# A nanobody against an XRE family transcriptional regulator

The target was a DNA-binding XRE family transcriptional regulator from Rhodobacterales.

Target sequence: MRPDIILTPSDLAHVLKRRRKEFGVRQEELAGLFALSRFTVIAAESGEGDPKLSTVLKLVEALGLRLVAIPNVVADRLVLPDPPPPPPDHVDVDDADWEIGEGPQ

Starting nanobody, numbered sequentially along the chain: QVKLEESGGGSVQAGGSLRLSCAASGHSGIMIRMGWFRQVPGKEREGVARINIRSGSTWYADSVRDRFTISQDNAKNTVYLQMNSLKLEDTAIYYCTLVVLVVGGRYYLGRVWGQGTQVTVSS

This is the structural model for those sequences.
């Protein structure tokens, strides 16, 4: 598989949201687990604005990721092995509110 | 390191029942959610059932709702999937999975997978 390249806040937002959904965790649950405000998680996943670097690093770590810096010529050739697949949860956790007993948010 | 050991798979006739077990061992975090995915060869894995460890809340795929029941025994760090009224389309490899909050010097979410167990339903 090819790595996700993050060049903009929108690229970052997409990666964070996809990774969170792969764990099946709601934005509020992620915020609570890592002592972030819900607003912070929502804003980072919106792709709007310019989150602080400290917020970006905390969210990346919380979702079991690392930032790496690699030269473009290496990045263009980089192919990651497919992990043993954690397929995404088939239920969109933002649209299914099973665990908190509330309707969709 | 957390490991998942699955058991209870096998062959059964349509309309029959099986009970899968998944035991978590090795510990370095807080268990958040356990569940089951299944995979028919050549298709993507699909979620079957999951349980939130702290609240006990459950979720089921529509295709298995009212036939499958997920439950937990927290004293044994074990989750069970009771599969009743089995159909031919339930034939798959069933994978147990765990979402854990890793705690230590750093905090982060991780997902652990079992090796899979075959369930075969025949007419």
């Amino acid at each position: 598989m090819r790595p996700d390249i993050i060049l903009t806040p929108s690229d970052l937002a997409h990666v964070l949201k996809r990774r969170r959904k792969e764990f099946g965790v709601r934005q509020e649950e992620l915020a609570g687990l890592f002592a972030l405000s819900r607003f912070t998680v929502i804003a980072a996943e919106s792709g709007e604005g310019d989150p602080k670097l400290s917020t970006v690093l905390k969210l990346v770590e919380a979702l079991g990721l690392r930032l790496v810096a690699i030269p473009n010529v290496v990045a263009d050739r980089l192919v990651l092995p497919d992990p043993p697949p954690p397929p995404p949860d088939h239920v969109d956790v933002d649209d299914a509110d099973w665990e908190i007993g509330e309707g969709p948010q | 390191q957390v490991k998942l050991e699955e058991s209870g798979g096998g062959s059964v006739q349509a309309g029959g029942s099986l009970r899968l077990s998944c035991a978590a061992s090795g510990h370095s975090g807080i268990m958040i959610r356990m569940g089951w995915f299944r995979q028919v060869p050549g298709k993507e894995r699909e979620g079957v059932a999951r349980i939130n460890i702290r609240s006990g809340s459950t979720w089921y795929a529509d295709s298995v709702r009212d036939r499958f029941t997920i439950s937990q025994d927290n004293a044994k760090n074990t989750v069970y999937l009771q599969m009743n009224s089995l159909k031919l389309e339930d034939t798959a490899i069933y994978y147990c999975t765990l979402v854990v909050l890793v705690v230590g010097g750093r905090y982060y979410l991780g997902r652990v997978w079992g090796q899979g167990t075959q369930v075969t339903v025949s007419s």

All structures and effects on binding were computed, and none was measured.

## CDR3 and the target's helices

Applied to the starting binder, leucine 101 to isoleucine with tyrosine 108 to arginine was predicted to be detrimental to binding. In the binder's CDR3, Leu101 had packed against the target's Phe34, and Tyr108 against its Ala62 and Gly64. The mutant could not be placed reliably, so neither the altered branching nor the added charge could be singled out.

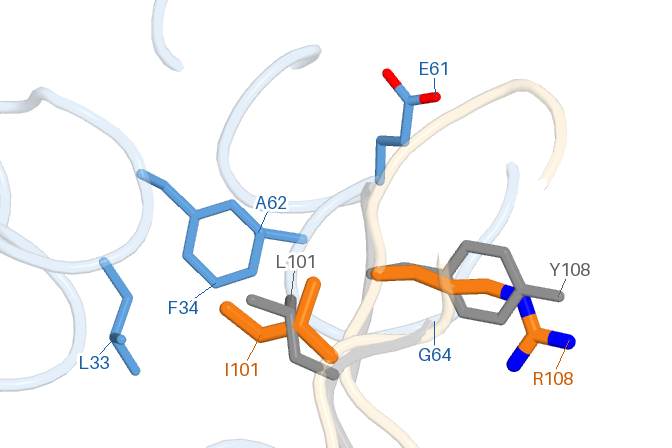
Tyrosine 108 to arginine and leucine 101 to isoleucine near the target's Phe34, Ala62 and Gly64, with old side chains gray, new ones orange and target residues blue. Here and below, any dashes link polar atoms that lie close in one sampled model; only those that persist from model to model count as bonds in the text.

The mutant combining arginine 33 to leucine, leucine 109 to valine and glycine 110 to methionine performed far worse in prediction than the working design, still the starting sequence. Arg33, in CDR1, had formed a salt bridge with the target's Glu29 and a hydrogen bond to its Gly24 backbone, both impossible for a leucine side chain. Leu109 had packed on the target's Phe23 and Phe34, while Gly110 only grazed Phe23. No dependable model emerged to apportion the loss.

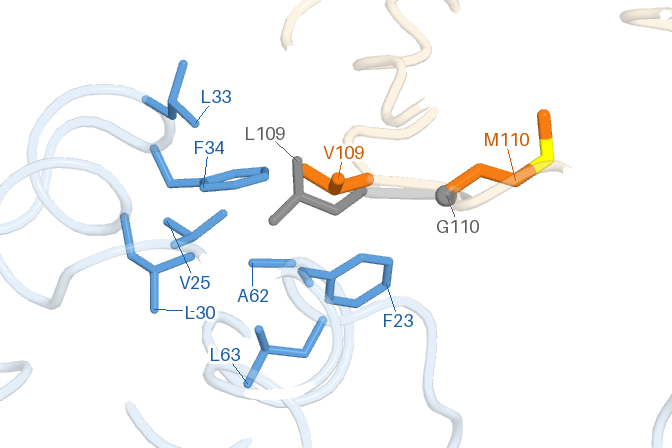
Leucine 109 to valine and glycine 110 to methionine, laid onto the earlier pose near the target's Phe23 and Phe34.

## CDR2 and the surface around Phe34

The binder with serine 55 to aspartate was predicted to outbind the working design, and replaced it. Neither residue at this CDR2 position touched the target steadily. The binder shifted, and its Arg111 lost a hydrogen bond to the target's Phe23 backbone, so the contacts did not explain the gain.

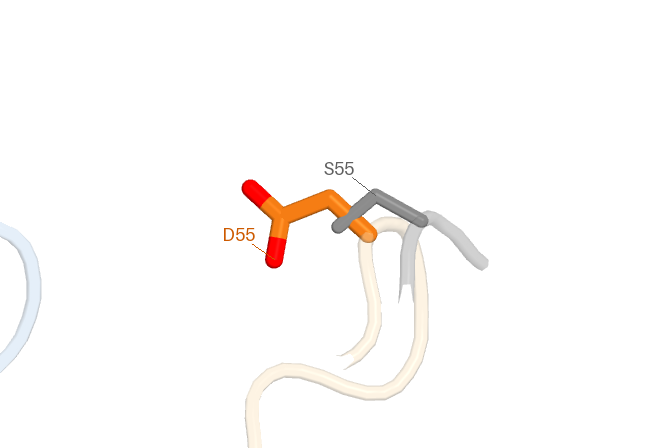
Serine 55 to aspartate, with no target residue close enough to be drawn.

Leucine 109 to isoleucine was predicted to weaken binding and was dropped. Isoleucine kept the packing on the target's Phe23 and Phe34 and the backbone-to-backbone hydrogen bond with its Ala62. It even reached the target's Val25, while the binder's Phe37 picked up the target's His90. More contacts thus did not mean a better design. Branching next to the backbone may have suited this site less well than leucine's shape.

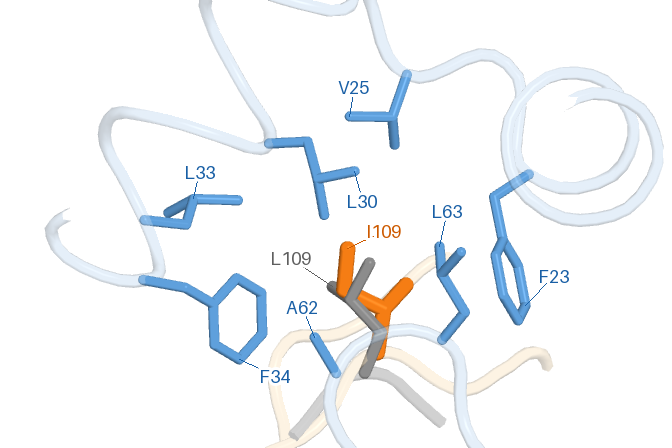
Leucine 109 to isoleucine among the target's Phe23, Val25, Phe34 and Ala62.

Against the target, the mutant with valine 100 to leucine, glycine 105 to serine and tyrosine 107 to asparagine was predicted to perform better, and became the working design. Positions 100 and 105 made no steady contact before or after. Tyr107 had packed on the target's Phe34 and hydrogen-bonded to its Leu33 backbone, whereas Asn107 only brushed Phe34, Glu61 and Ala62. The pose moved, bringing the binder's Ser57 against the target's Gly101. CDR3 may have settled more favorably, but no single edit could be credited.

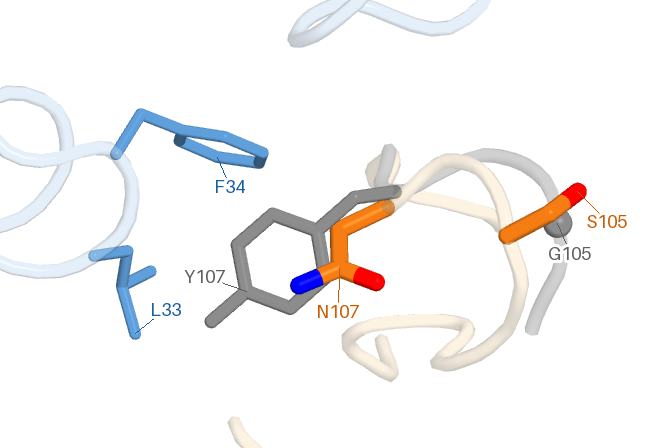
Tyrosine 107 to asparagine and glycine 105 to serine, with the target's Leu33 and Phe34.

## The edge at Ala62 and Gly64

The binder with isoleucine 32 to histidine, tyrosine 108 to asparagine and leucine 109 to proline fell far below the working design in predicted binding. Ile32 had packed on the target's Leu33, and Tyr108 on its Ala62 and Gly64; both replacements were more polar. Proline lacks an amide hydrogen and could have disrupted the backbone pairing of position 109 with Ala62. Without a trustworthy pose, these explanations remained inferences.

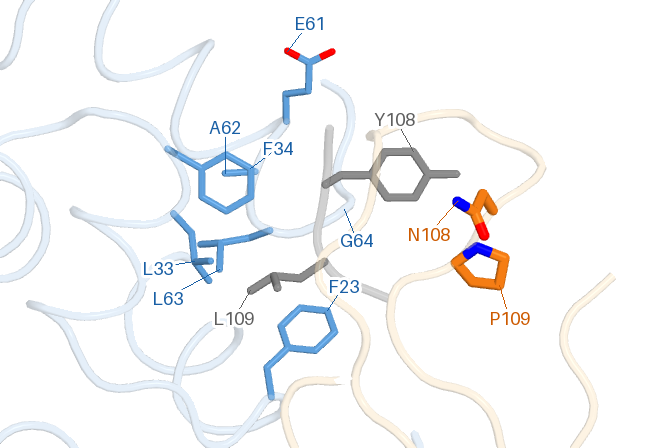
Leucine 109 to proline and tyrosine 108 to asparagine, laid onto the earlier pose near the target's Phe34, Ala62 and Gly64.

Together, asparagine 52 to serine and tyrosine 108 to histidine were predicted to be detrimental. His108 still rested on the target's Ala62 and Gly64, but Ser52 lost asparagine's faint contact with the target's Glu29. The binder also shifted, parting its Ser57 from the target's Gly101. Either smaller side chain might have loosened the fit.

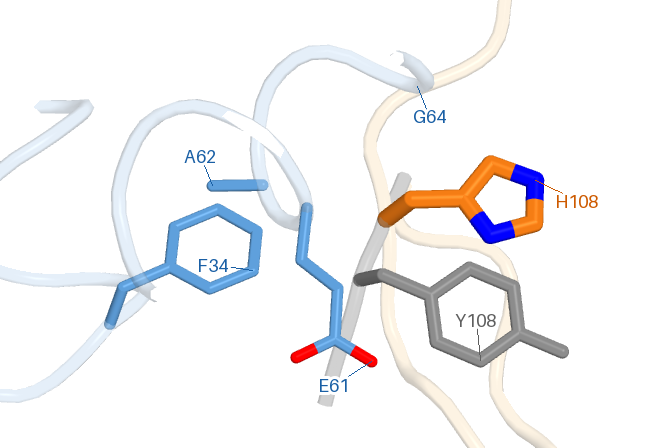
Tyrosine 108 to histidine beside the target's Ala62 and Gly64.

## The backbone at Phe23 and Gly24

The mutant with arginine 33 to asparagine and glycine 110 to alanine performed better in prediction, and both edits entered the working design. Asn33 gave up the salt bridge with the target's Glu29 but hydrogen-bonded to the backbone of Phe23 as well as Gly24. Ala110, like glycine, only grazed Phe23. In the shifted pose, the binder's Asn52 hydrogen-bonded to Glu29 and its Phe37 met the target's Pro88, while its Ser57 contact disappeared. A compact amide plausibly suited the exposed backbone, although alanine may also have contributed.

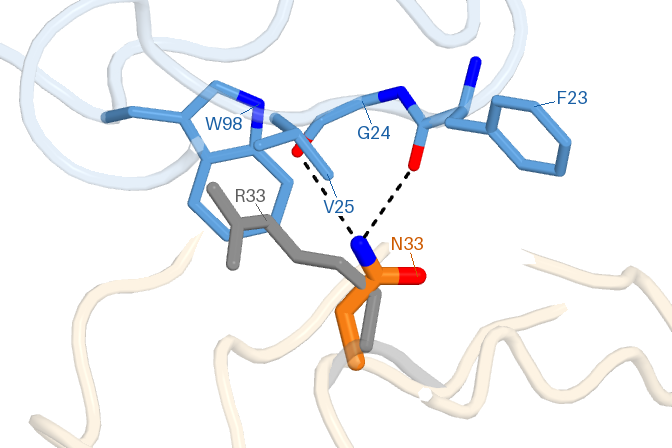
Arginine 33 to asparagine, with the old binder laid onto the new pose near the target's Phe23 and Gly24.

The binder with asparagine 33 to threonine was predicted to underperform the working design by a wide margin. The hydrogen bonds to the target's Phe23 and Gly24 vanished, leaving a glancing contact with Phe23. This lone edit suggested that polarity was not enough: threonine's hydroxyl probably lacked the reach and geometry of the amide.

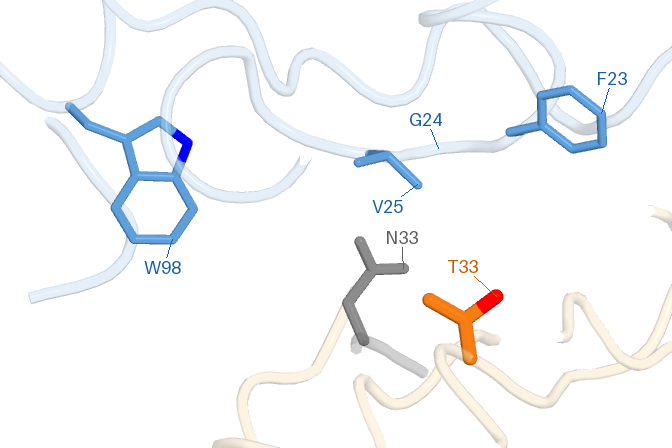
Asparagine 33 to threonine beside the target's Phe23 and Gly24.

## Glu29 and the neighboring aromatic residues

In combination, serine 28 to glycine, arginine 54 to alanine and glycine 56 to aspartate were predicted to be neutral, and were not retained. Positions 28 and 56 had no steady target contact in either form. Ala54 abandoned arginine's salt bridge with the target's Glu29 and the pose shifted, suggesting that the bridge was dispensable or its loss was offset.

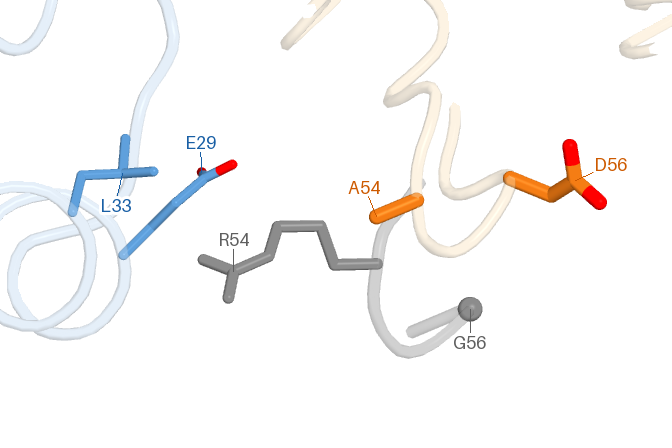
Arginine 54 to alanine and glycine 56 to aspartate, with the target's Glu29 and Leu33.

Against the target, the mutant with asparagine 52 to histidine, leucine 109 to phenylalanine and alanine 110 to lysine was computed to perform far worse. His52 kept the hydrogen bond to the target's Glu29 but packed on Arg26 and Glu29 instead of Trp98. Phe109 retained Phe23 and the Ala62 backbone bond, yet exchanged Phe34 for Val25, Leu30 and Leu33. Lys110 merely brushed Phe23.

The binder moved and gained contacts with the target's C-terminal tail, including a salt bridge from its Arg50 to Asp95. However, its Ile32, Phe37 and Leu101 lost their packing on the target's Leu33, Pro88 and Phe34, respectively. The added bulk may have pried these surfaces apart.

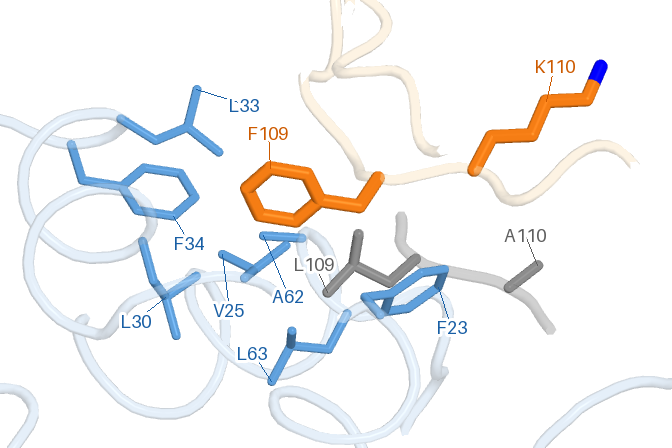
Leucine 109 to phenylalanine and alanine 110 to lysine near the target's Phe23, Leu30, Leu33 and Phe34.

The binder with threonine 58 to valine, tryptophan 59 to tyrosine and leucine 109 to serine trailed the working design badly in predicted binding, and had no reliable pose. In CDR2, Thr58 had grazed the target's Asp97, while Trp59 had packed on it and bonded to it through its own backbone. Small, polar serine was probably a poor partner for the target's Phe23 and Phe34, though its effect was not isolated.

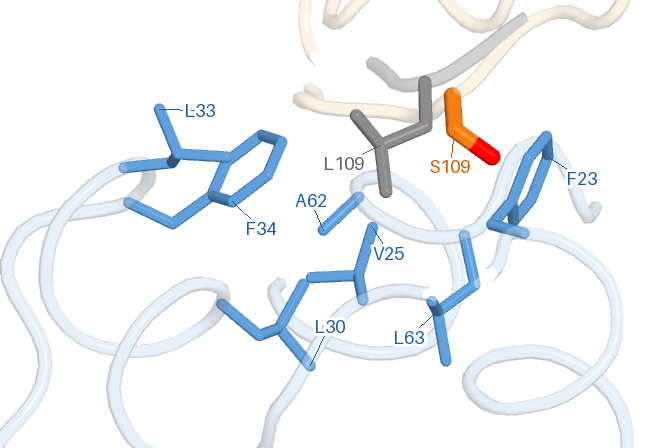
Leucine 109 to serine, laid onto the earlier pose near the target's Phe23 and Phe34.

## CDR2 and the target's tail

Serine 28 to glycine with glycine 56 to aspartate, this time leaving Arg54 intact, was predicted to be neutral and was set aside. Neither position engaged the target steadily. As the pose shifted, the binder's Trp59 gained packing on the target's Trp98 and its Phe37 lost Pro88, perhaps an even trade.

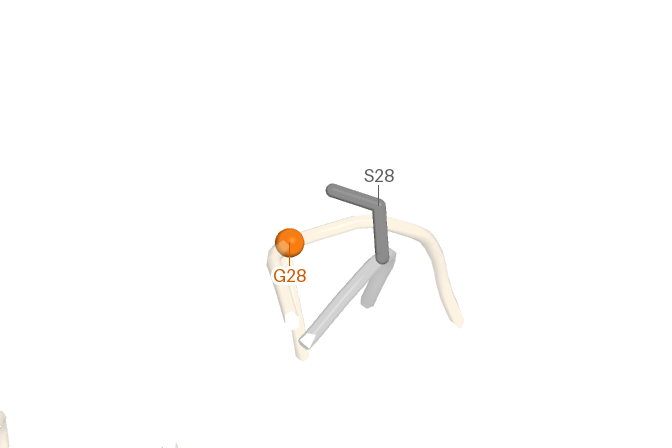
Serine 28 to glycine, with no target residue near enough to be shown.

The mutant with arginine 50 to valine and leucine 101 to tyrosine performed far worse in prediction and could not be positioned with confidence. Arg50, in CDR2, had lain against the target's Trp98, and Leu101 against its Phe34. Valine may have been too short to reach the former, or tyrosine too bulky beside the latter.

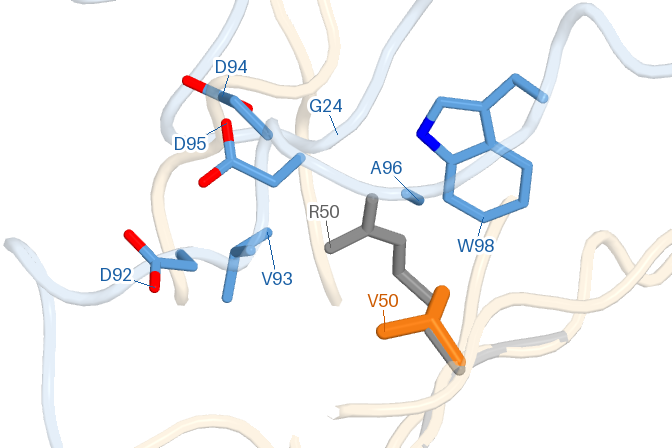
Arginine 50 to valine, laid onto the earlier pose near the target's Asp95 and Trp98.

## Charged and polar contacts

The binder with arginine 54 to alanine alone was predicted to match the working design, which stayed unchanged. The salt bridge with the target's Glu29 disappeared, and alanine made no steady contact. The bridge evidently added little, perhaps because pairing charges barely repays the cost of taking them from water.

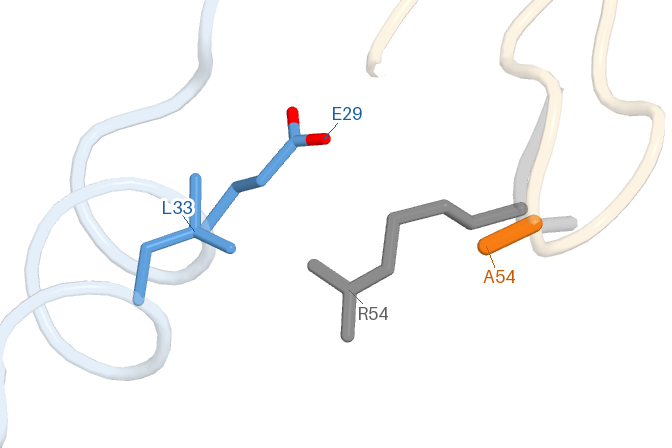
Arginine 54 to alanine, with the target's Glu29 and Leu33.

Applied to the working design, arginine 106 to serine was predicted to be neutral and was not adopted. This CDR3 arginine had packed on the target's Glu61 and formed a salt bridge with it. In a shifted pose, serine kept the packing and supplied a hydrogen bond, so a positive charge seemed unnecessary.

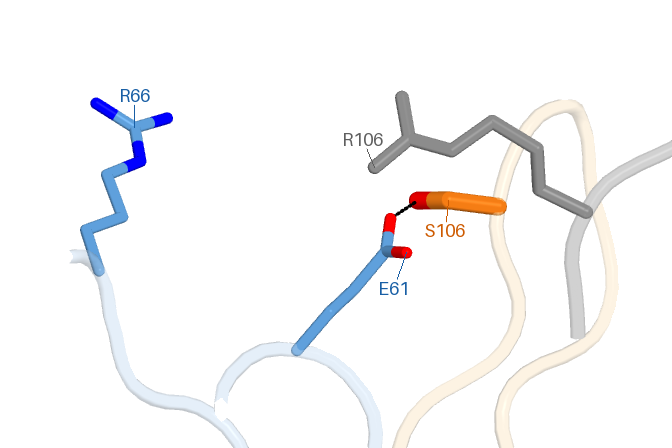
Arginine 106 to serine near the target's Glu61 and Arg66.

Against the target, the mutant with asparagine 33 to aspartate and arginine 50 to histidine was predicted to perform worse. Asp33 lost the hydrogen bonds to the target's Phe23 and Gly24, as expected if backbone carbonyls required a donor, which a carboxylate lacks. The pose moved, and His50 only skimmed the target's Pro87 where arginine had packed on Trp98. Either loss could have mattered.

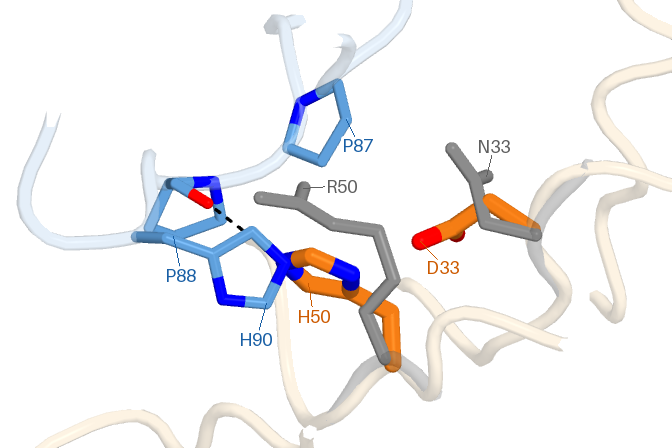
Arginine 50 to histidine and asparagine 33 to aspartate, with the old binder laid onto the new pose near the target's Pro87, Pro88 and His90.

## The interface as a whole

The best design carried Asn33, Asp55, Leu100, Ser105, Asn107 and Ala110. It was predicted to bind far better than the starting nanobody, with a confidently modelled interface in which Asp55 now formed a salt bridge with the target's Arg26.

Final sequence: QVKLEESGGGSVQAGGSLRLSCAASGHSGIMINMGWFRQVPGKEREGVARINIRDGSTWYADSVRDRFTISQDNAKNTVYLQMNSLKLEDTAIYYCTLVLLVVGSRNYLARVWGQGTQVTVSS

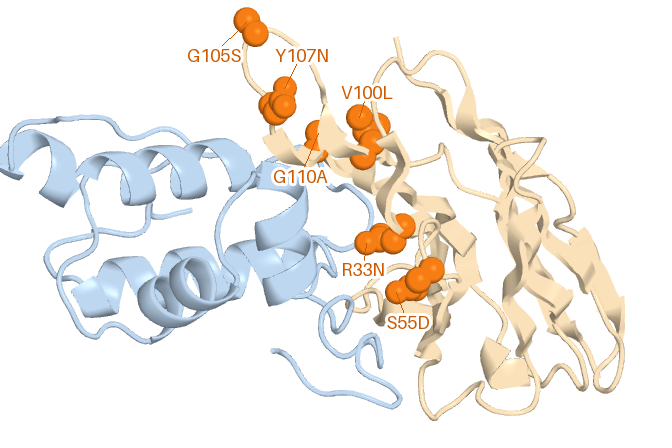
The final complex, with the target pale blue, the binder pale orange and side chains that differ from the start as orange spheres.

The predictions favored nonpolar CDR3 side chains on the target's Phe23 and Phe34, supplied by Val99, Leu101 and Leu109, with the last also pairing its backbone with the target's Ala62. Leucine was preferred at 109: isoleucine alone fell short, and every other replacement belonged to a much poorer mutant. At binder position 33, they favored an amide able to hydrogen-bond to the target's Phe23 and Gly24 backbone, and argued against threonine and, less directly, aspartate or leucine.

Around this center, the favored binder kept Ile32 on the target's Leu33, Tyr108 on Ala62, Asn52 on Glu29, Arg50 on Trp98 and Trp59 on Asp97, although none was tested alone. Its framework residues Phe37, Arg45 and Trp113 covered the target's Pro87 and Pro88. The salt bridges from binder positions 54 and 106 were individually dispensable. The changes to avoid, by these predictions, were those that removed the backbone hydrogen bonds, reshaped Leu109 or, more tentatively, put a long side chain at 110.